# Fitting a minibinder to the helical face of an FAD binding domain protein

A histidine near the start of the target chain sat beneath the binder's strands, met by an arginine, a leucine and a backbone hydrogen bond. It belongs to an FAD binding domain protein from Bacteroidota, where neighbouring helices, loops and a short stretch of strand made up the site for an 81-residue minibinder.

Target sequence: MESIQSLDHLSDLLNGDLYYNDTAQHRTIRIAYATDASVYQELPLAVAIPKDVHDLHLLMSYATAMAITLIPRTAGTSLAGQVVGKGIVVDMSKHFTHILELNTEEKWVRVEPGVIRDDLNAYLKPFGLMFGPETSTASRAMVGGMIGNNSSGLHSIVWGDTRQNLLSAKVLLDDQSEVVFESLDESAYFKKLIQKDREGDIYRKINEILTDEKNLQAIEKGYPKRSLTRRNTGYALDMLSDKTQPFNMCKLLAGSEGTLAVVTEAKLKLMPLPPCELGLLCVHFEDMVECMHGNVVALSHHPEASELVDKYIMDFTVGHPTYQHNRFFIEGDPQALLIVEFRGDTAEEVATKGIIT

Starting binder: MIYITKMTSKFKIIFREKRRRDENGRLVIRAALAVYARNGTSREEVRRLARRFAREYRRRGYEVIRLGYNMLLLKYREKER

This is the structural model for those sequences.
């Protein structure tokens, strides 16, 4: 009863929207955000659609005071590793959609988490640049979600995953401070360790974990994994312990699913647009084992992508409205296909690459 | 919308309010005030300051809802003349 009154009050103060009660309208929204959740289908206590950073501060203040979890979210991919639970879901996708600053010389861009990857790459195209990391979901992947689940894709061999391409991030902490996670030299890292604030507390906690040999051994020895998210966190801590690289808390942030802090801005590394010519080598196999051996050989030649498609997947696409037209390269009735992608500046270069493979 | 942050050596105080007029022209204010520690200030010191704010706003005719140890929700409705 007090929480409903306080949520009603919070709703009045927000510039954005809050859905928190059992009316049909609010319950429908709360259920909709639950169905993007994992197997458990937990109903959030509330769903917030903040309009600006001031709304985020208010939501964080409320959640901290009430000991309630905030669950930041962007475009809903239903991939494993999304944080799900009873809390306030904070949808960053509606109003945190700005491309803030592009630096073509240094090859980076600052964006808000609701920016759609494909829209970003369309924006970057005239400058000859792109954000390389991909996602397995098609059209609406957003930067915030890609950071949260550390998205990669078919081209990760060349372009890396999101963790490798996140240069810095602005985050909101539970004490209402906005801080920047970025590369730190040894002096700057020490200064973080002695800060008498919440950011300092976070750095000290991470440092304690990284210097405790017992914890490092547990992480490295493949502690029994309950989810991919835990494995990603352990790998991130190992990367942070590598003294040959500058310390950067963003490595832990990628794959954290929003449990560390609420990301409000990201500085993303860009790469030159790939060559414009595309070659496909489609190798038909009668045996899946031969296809797997062929894939190993193809990967040794550094293709842009390599994808294996088995007969059951190919048969599934027959008659399916969405997938039927993707069968134009299938000849006969093979047990497996290996699709290898190469790129070059001319059609002749691409043809040469495909033949040598 | 009014948004105020006040910083002292011991406290960070965040205040936010919206004002509107209801259908009878009466002033209605909804606000939130949160107190955070700085420089090692104790949780109990933060709680005491929040309680002091709660008493002051009640004296000013506000309805006050306390959240946790550090946050207030504040409601004011102008009385009929």
């Amino acid at each position: 009863m007090e929480s409903i009154q306080s949520l009603d009050h919070l709703s009045d103060l927000l510039n954005g929207d809050l859905y928190y009660n059992d009316t049909a309208q609010h319950r429908t929204i709360r259920i909709a955000y639950a169905t993007d959740a994992s197997v458990y289908q937990e109903l959030p206590l509330a769903v917030a659609i903040p309009k600006d950073v001031h709304d985020l501060h208010l939501l964080m203040s409320y959640a901290t005071a009430m000991a309630i979890t905030l669950i930041p979210r962007t475009a809903g991919t239903s991939l494993a590793g999304q944080v799900v639970g009873k809390g306030i879901v904070v949808d960053m996708s509606k109003h945190f959609t700005h491309i803030l600053e592009l630096n073509t010389e240094e090859k980076w861009v600052r964006v808000e988490p609701g920016v759609i990857r494909d829209d970003l790459n369309a924006y970057l195209k005239p400058f000859g640049l792109m954000f390389g990391p991909e996602t397995s979901t098609a059209s609406r992947a957003m930067v915030g979600g890609m950071i949260g689940n550390n998205s990669s894709g078919l081209h990760s061999i060349v372009w890396g995953d999101t963790r490798q391409n996140l240069l810095s991030a602005k985050v909101l902490l539970d004490d209402q401070s906005e801080v920047v996670f970025e590369s730190l030299d040894e002096s700057a890292y020490f200064k973080k360790l002695i800060q008498k604030d919440r950011e300092g507390d976070i750095y000290r906690k991470i440092n304690e974990i990284l210097t405790d040999e017992k914890n490092l051994q547990a992480i490295e020895k493949g502690y029994p994994k309950r989810s991919l998210t835990r494995r990603n966190t352990g790998y991130a801590l190992d990367m942070l312990s590598d003294k040959t690289q500058p310390f950067n808390m963003c490595k832990l942030l990628a794959g954290s699913e929003g449990t560390l802090a609420v990301v409000t801005e990201a500085k993303l590394k860009l790469m030159p647009l790939p060559p414009c010519e595309l070659g496909l080598l489609c190798v038909h196999f009668e045996d899946m084992v031969e296809c797997m051996h062929g894939n190993v050989v193809a990967l040794s030649h550094h293709p842009e992508a390599s994808e294996l498609v088995d007969k059951y997947i190919m048969d599934f696409t027959v008659g399916h409205p969405t997938y039927q037209h993707n069968r134009f390269f299938i000849e006969g009735d093979p047990q497996a296909l290996l699709i290898v992608e190469f790129r070059g500046d001319t059609a002749e270069e691409v043809a040469t690459k495909g033949i040598i493979t | 919308m009014i948004y105020i942050t006040k910083m002292t050596s011991k406290f960070k105080i965040i205040f936010r309010e919206k004002r509107r007029r209801d259908e009878n022209g009466r002033l209605v204010i909804r606000a939130a005030l949160a107190v955070y520690a700085r420089n090692g200030t104790s949780r109990e010191e933060v709680r005491r300051l929040a309680r002091r704010f709660a008493r002051e706003y009640r004296r000013r005719g506000y309805e006050v809802i306390r959240l946790g140890y550090n946050m207030l929700l504040l409601k004011y409705r102008e009385k009929e003349r």

All structures and effects of mutations described here were predicted computationally, not measured. Each round mutated the current lead, meaning the best binder up to that point.

## Along the helices

Round 1 made R30K on the binder's third strand, where the arginine lay against target H9, D12 and L13 and formed a salt bridge with D12. After the mutation, the predicted affinity was about the same. Lysine gave up L13 but kept H9 and the salt bridge, suggesting that either positive side chain would serve. The starting design remained the current lead.

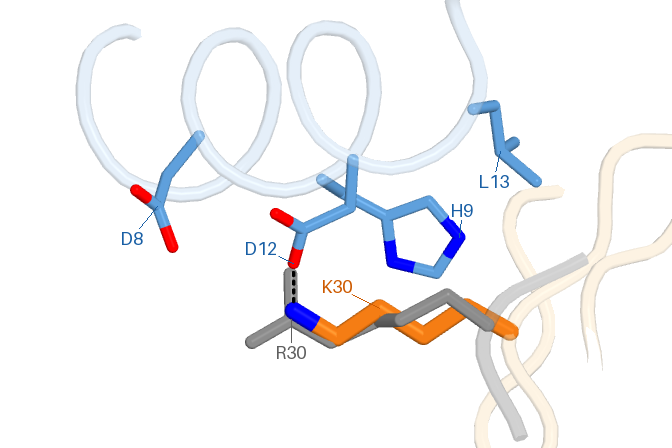
R30K beside target H9, D12 and L13, with the old side chain in gray, the new one in orange and target residues in blue. Throughout, dashed lines are the polar contacts of just the one model drawn; the description keeps to bonds found in a majority of the models.

Round 2 combined L67M/L74F. Binder L67 rested on target S6, Y62 and M66, while L74 only grazed H9. The model said the pair weakened the interface, and it was dropped. Methionine lost Y62, and phenylalanine still hardly reached H9. A branched leucine may fit better against the tyrosine ring, though the two mutations were not separated.

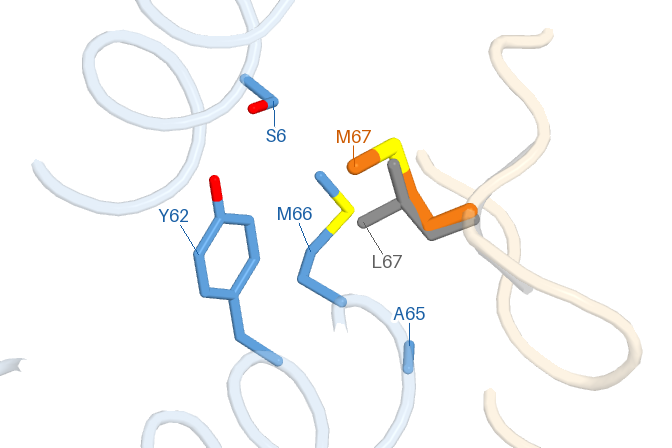
L67M near target S6, Y62, A65 and M66.

Round 3 tried A32F, at a binder alanine just within reach of target L13 and L58. Grafting it onto the current lead greatly loosened the predicted grip. The model could not place the variant reliably, so there were no new contacts to inspect; possibly the ring needed more room than the gap offered. Alanine stayed.

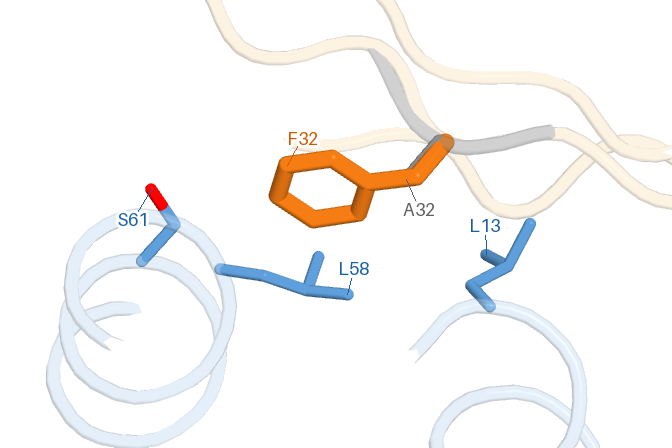
A32F with target L13, L58 and S61.

Round 4 introduced E17K/L73Y. Binder E17 brushed target L13, and L73 sat against S6 and H9. With both mutations, the computed affinity was much lower, and neither was kept. No dependable binding arrangement emerged, leaving it unclear whether the charge reversal, the tyrosine or both were responsible.

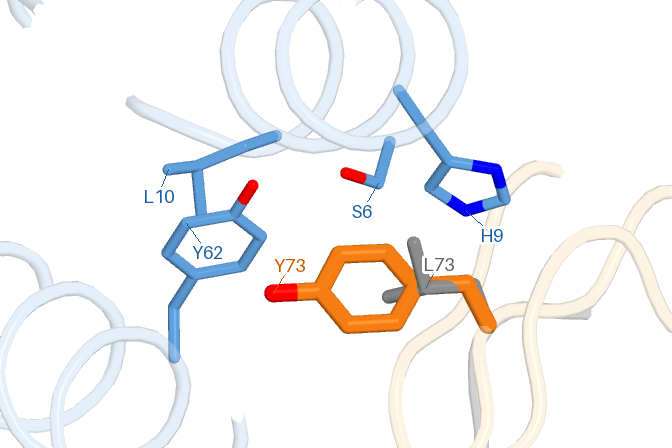
L73Y, with the variant laid onto the earlier design's pose, near target S6, H9, L10 and Y62.

Round 5 made R16H/L73F. Binder R16 had a salt bridge to target D55, hydrogen bonds to the backbone of L13 and H54, and packing against H54 and L58; binder L73 touched S6 and H9. In the model, the pair strengthened the interface, and this variant became the current lead.

Histidine kept only L58 of the arginine's partners, while phenylalanine retained S6 and H9 and reached target L10 and Y62. Binder Y3 also gained target H57. A nonpolar ring filling the space between the helices is a plausible explanation, but this round could not divide the credit.

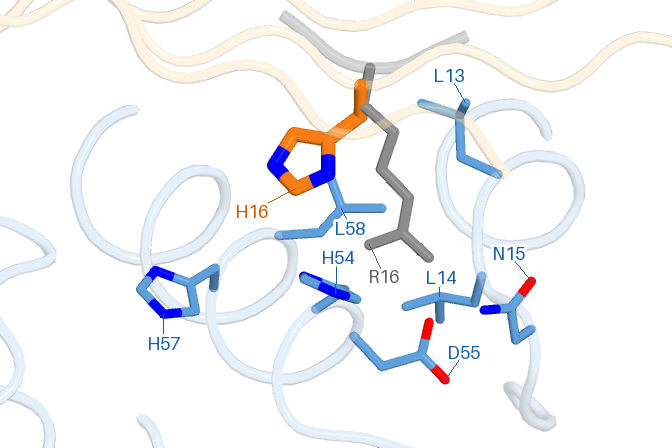
R16H among target L13, H54, D55, H57 and L58.

Round 6 tested L67F, where the binder's leucine now touched target Y62 and M66. Adding it to the current lead loosened the modelled grip sharply, so leucine stayed. The ring contacted S6 and M66 but missed Y62. Despite new contacts elsewhere, binder R30 and A31 lost their hold on target H9, and binder K12 lost its hydrogen bond to Q176. The extra bulk probably shifted the whole sheet.

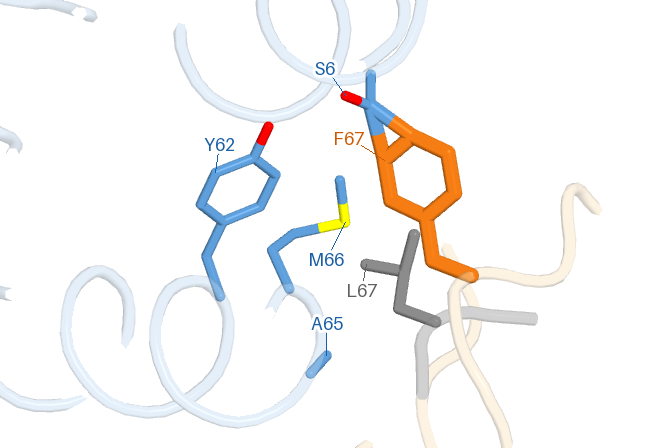
L67F beside target S6, Y62, A65 and M66.

Round 7 made K75A, shortening a binder lysine that leaned on target H9. Afterwards, the expected affinity was essentially unchanged. Alanine scarcely reached the histidine, so the lysine's contact appeared dispensable. The mutation was not carried forward.

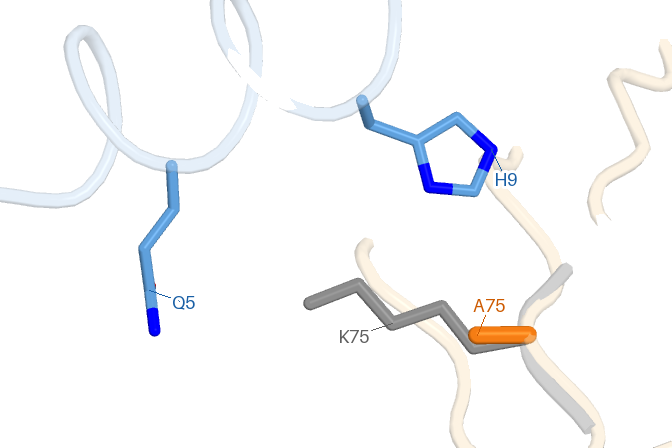
K75A near target Q5 and H9.

## Around target H54, H57 and Y62

Round 8 paired Y3H/L67M. Binder Y3 lay against target H54 and H57 and hydrogen-bonded to H57, while L67 touched Y62 and M66. The model indicated a far weaker interface, and the pair was discarded.

The new histidine kept both packing partners, with its hydrogen bond moved to H54. Methionine traded Y62 for S6, and binder R30 and A31 again let go of target H9. Loss of Y62 had accompanied the earlier replacements of L67 too, which points to that contact without clearing Y3H.

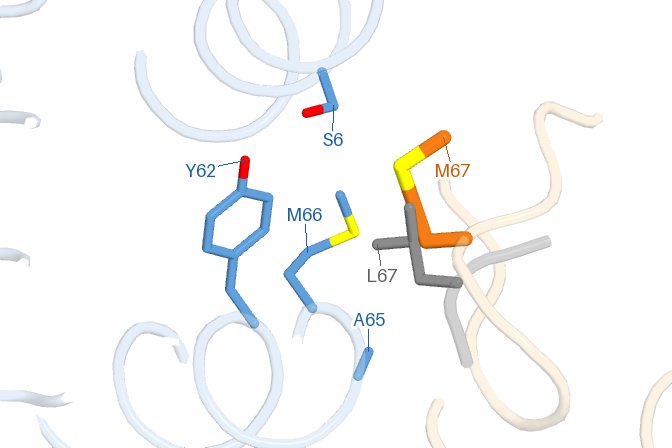
L67M with target S6, Y62, A65 and M66.

Round 9 made F73V alone, replacing the binder ring that spanned target S6, H9, L10 and Y62. On the current lead, it loosened the predicted grip, and phenylalanine was retained. Valine touched only H9 and L13, and binder A31 and Y36 lost hydrogen bonds to target H9 and S61, respectively. Being nonpolar was apparently not enough here: the side chain also needed to reach across to Y62.

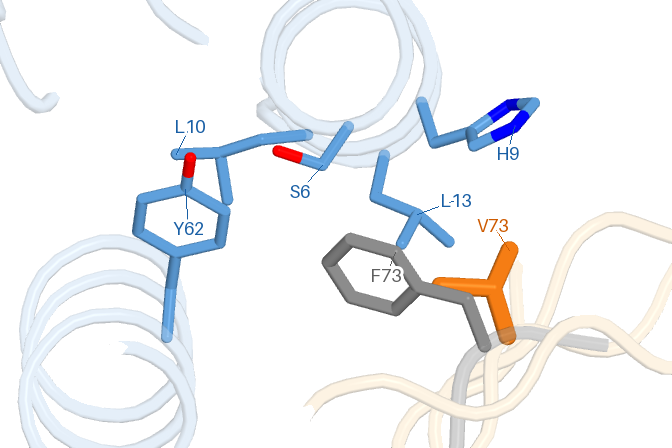
F73V among target S6, H9, L10, L13 and Y62.

## Between the helices and the strand at target Q176

Round 10 combined Y3F/Y36L. Binder Y3 contacted target H54 and H57, while Y36 rested on D175 and Q176 and hydrogen-bonded to S61 and Q176. After both mutations, the predicted affinity was about the same, and the current lead stood.

Phenylalanine kept the packing on both histidines without a hydrogen bond, and leucine made only glancing contacts. Neither tyrosine hydroxyl seemed essential, although a new hydrogen bond from binder H16 to the backbone of target H54 may have offset some loss.

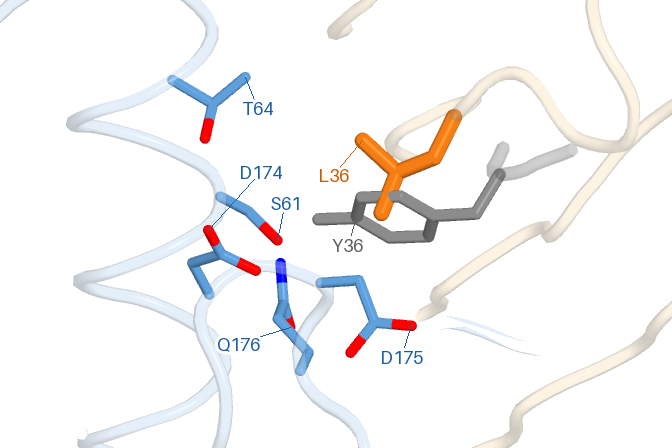
Y36L near target S61, T64, D175 and Q176.

Round 11 introduced I65S/F73H. Binder I65 had no consistent contact with the target, whereas F73 lay on S6, H9, L10 and Y62. According to the model, the pair weakened the interface severely, and it was set aside. Serine touched the target's M1, and histidine kept the ring's partners except L10. A smaller, polar ring may suit that leucine poorly, but removing an isoleucine could also have disturbed the binder's own sheet.

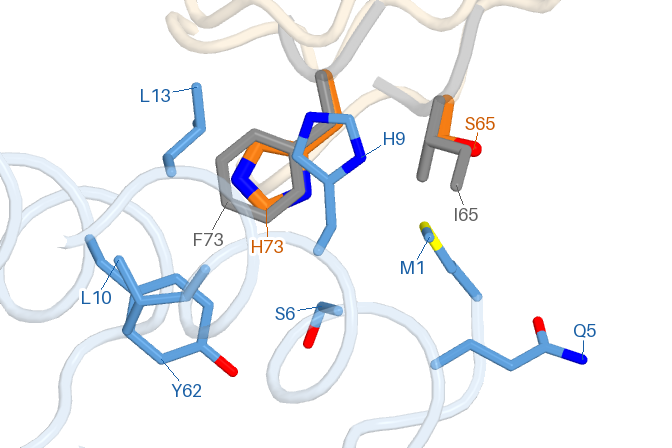
F73H and I65S with target M1, S6, H9, L10 and Y62.

Round 12 made K12R, at a binder lysine hydrogen-bonded to the backbone of target Q176. Grafting it onto the current lead improved the predicted grip, and it was carried forward with R16H/L73F. Arginine bonded to the backbone of D175 and lay along Q176 and S177, while binder H16 gained a hydrogen bond to the backbone of target H54. The broad, flat guanidinium group probably let one side chain both donate a hydrogen bond and cover the strand.

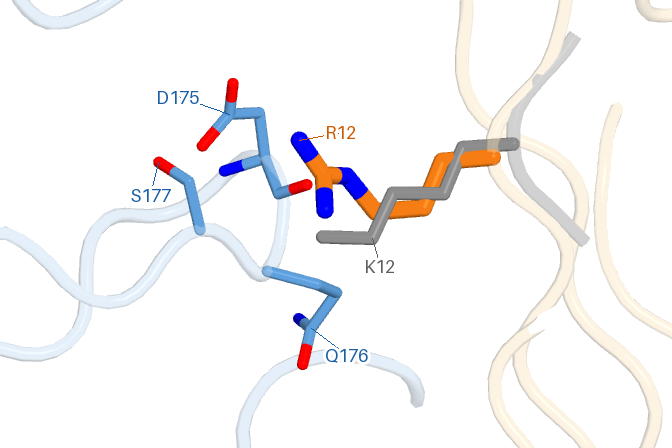
K12R beside target D175, Q176 and S177.

## Across the helical face to target D12

Round 13 tried Y3R/M71Y. Binder Y3 engaged target H54 and H57, and M71 nestled against S61, Y62 and A65. With these mutations, the computed affinity fell steeply, and both were dropped. The model found no trustworthy placement, so contacts could not explain the result. Losing the ring at position 3 or crowding the helix at position 71 were both possibilities.

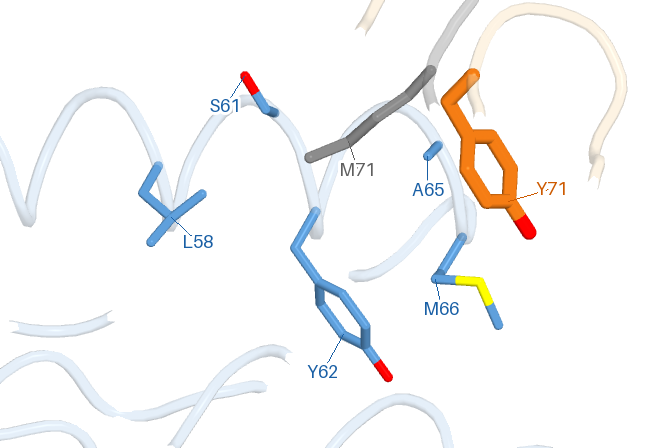
M71Y near target L58, S61, Y62 and A65.

Round 14 repeated A32F in the newer background, where the binder's alanine still only skimmed target L13 and L58. The model said it greatly weakened the interface, and it was not kept. This time the ring could be seen against L58 and S61, but binder M1, Y3 and R12 lost their packing on target N15, H57 and Q176, respectively. It may have acted as a wedge, gaining local contact while lifting other parts of the binder away.

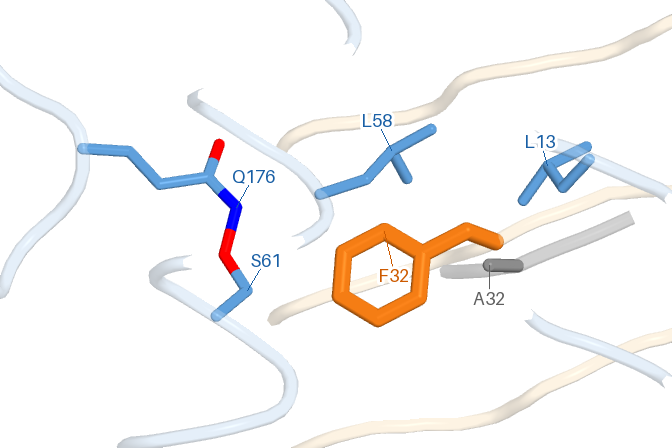
A32F among target L13, L58, S61 and Q176.

Round 15 returned to R30K, with the binder's arginine touching target H9 and salt-bridged to D12. Placed on the current lead, it left the modelled grip about where it was, and arginine stayed. Lysine preserved both interactions and also packed against D12, again suggesting that the charge mattered more than the group carrying it.

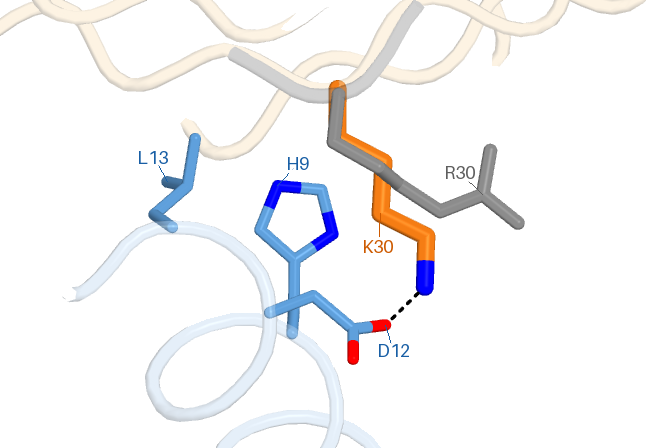
R30K beside target H9, D12 and L13.

## The interface as a whole

The best design came from round 12 and carried K12R/R16H/L73F. It was predicted to bind far better than the starting design, with a confidently modelled interface.

Final binder: MIYITKMTSKFRIIFHEKRRRDENGRLVIRAALAVYARNGTSREEVRRLARRFAREYRRRGYEVIRLGYNMLFLKYREKER

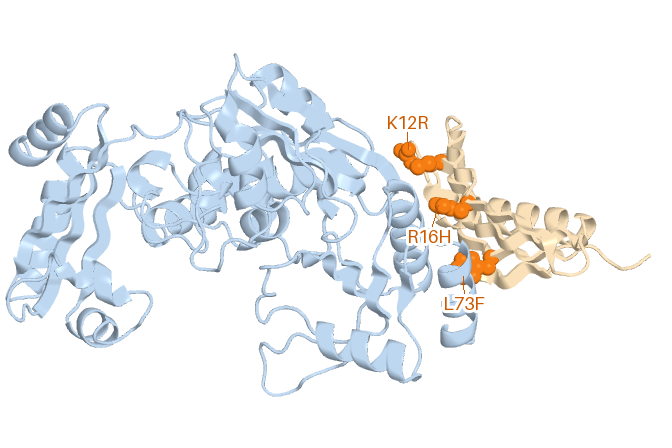
The whole final complex, with the target in pale blue, the binder in pale orange and the side chains of K12R/R16H/L73F as orange spheres.

The predictions favor a nonpolar cluster around target Y62. That means phenylalanine at binder position 73, spanning target H9, L10 and Y62, and leucine at 67 against Y62 and M66. Methionine at 71 completes the cluster, although it was never tested alone. They also favor arginine at binder position 12, along target D175 to S177, and a small residue at 32. Histidine at 16 is compatible with this arrangement, but its own contribution is unknown.

There is more freedom elsewhere on the binder. Arginine or lysine at 30 can pair with target D12, tyrosine or phenylalanine at 3 can lie on target H54 and H57, and positions 36 and 75 tolerated smaller side chains. The predictions argue against a bulky ring at 32 or 67 and a short side chain at 73. Methionine at 67 and polar rings at 73 also look unfavorable, though that evidence comes only from paired mutations.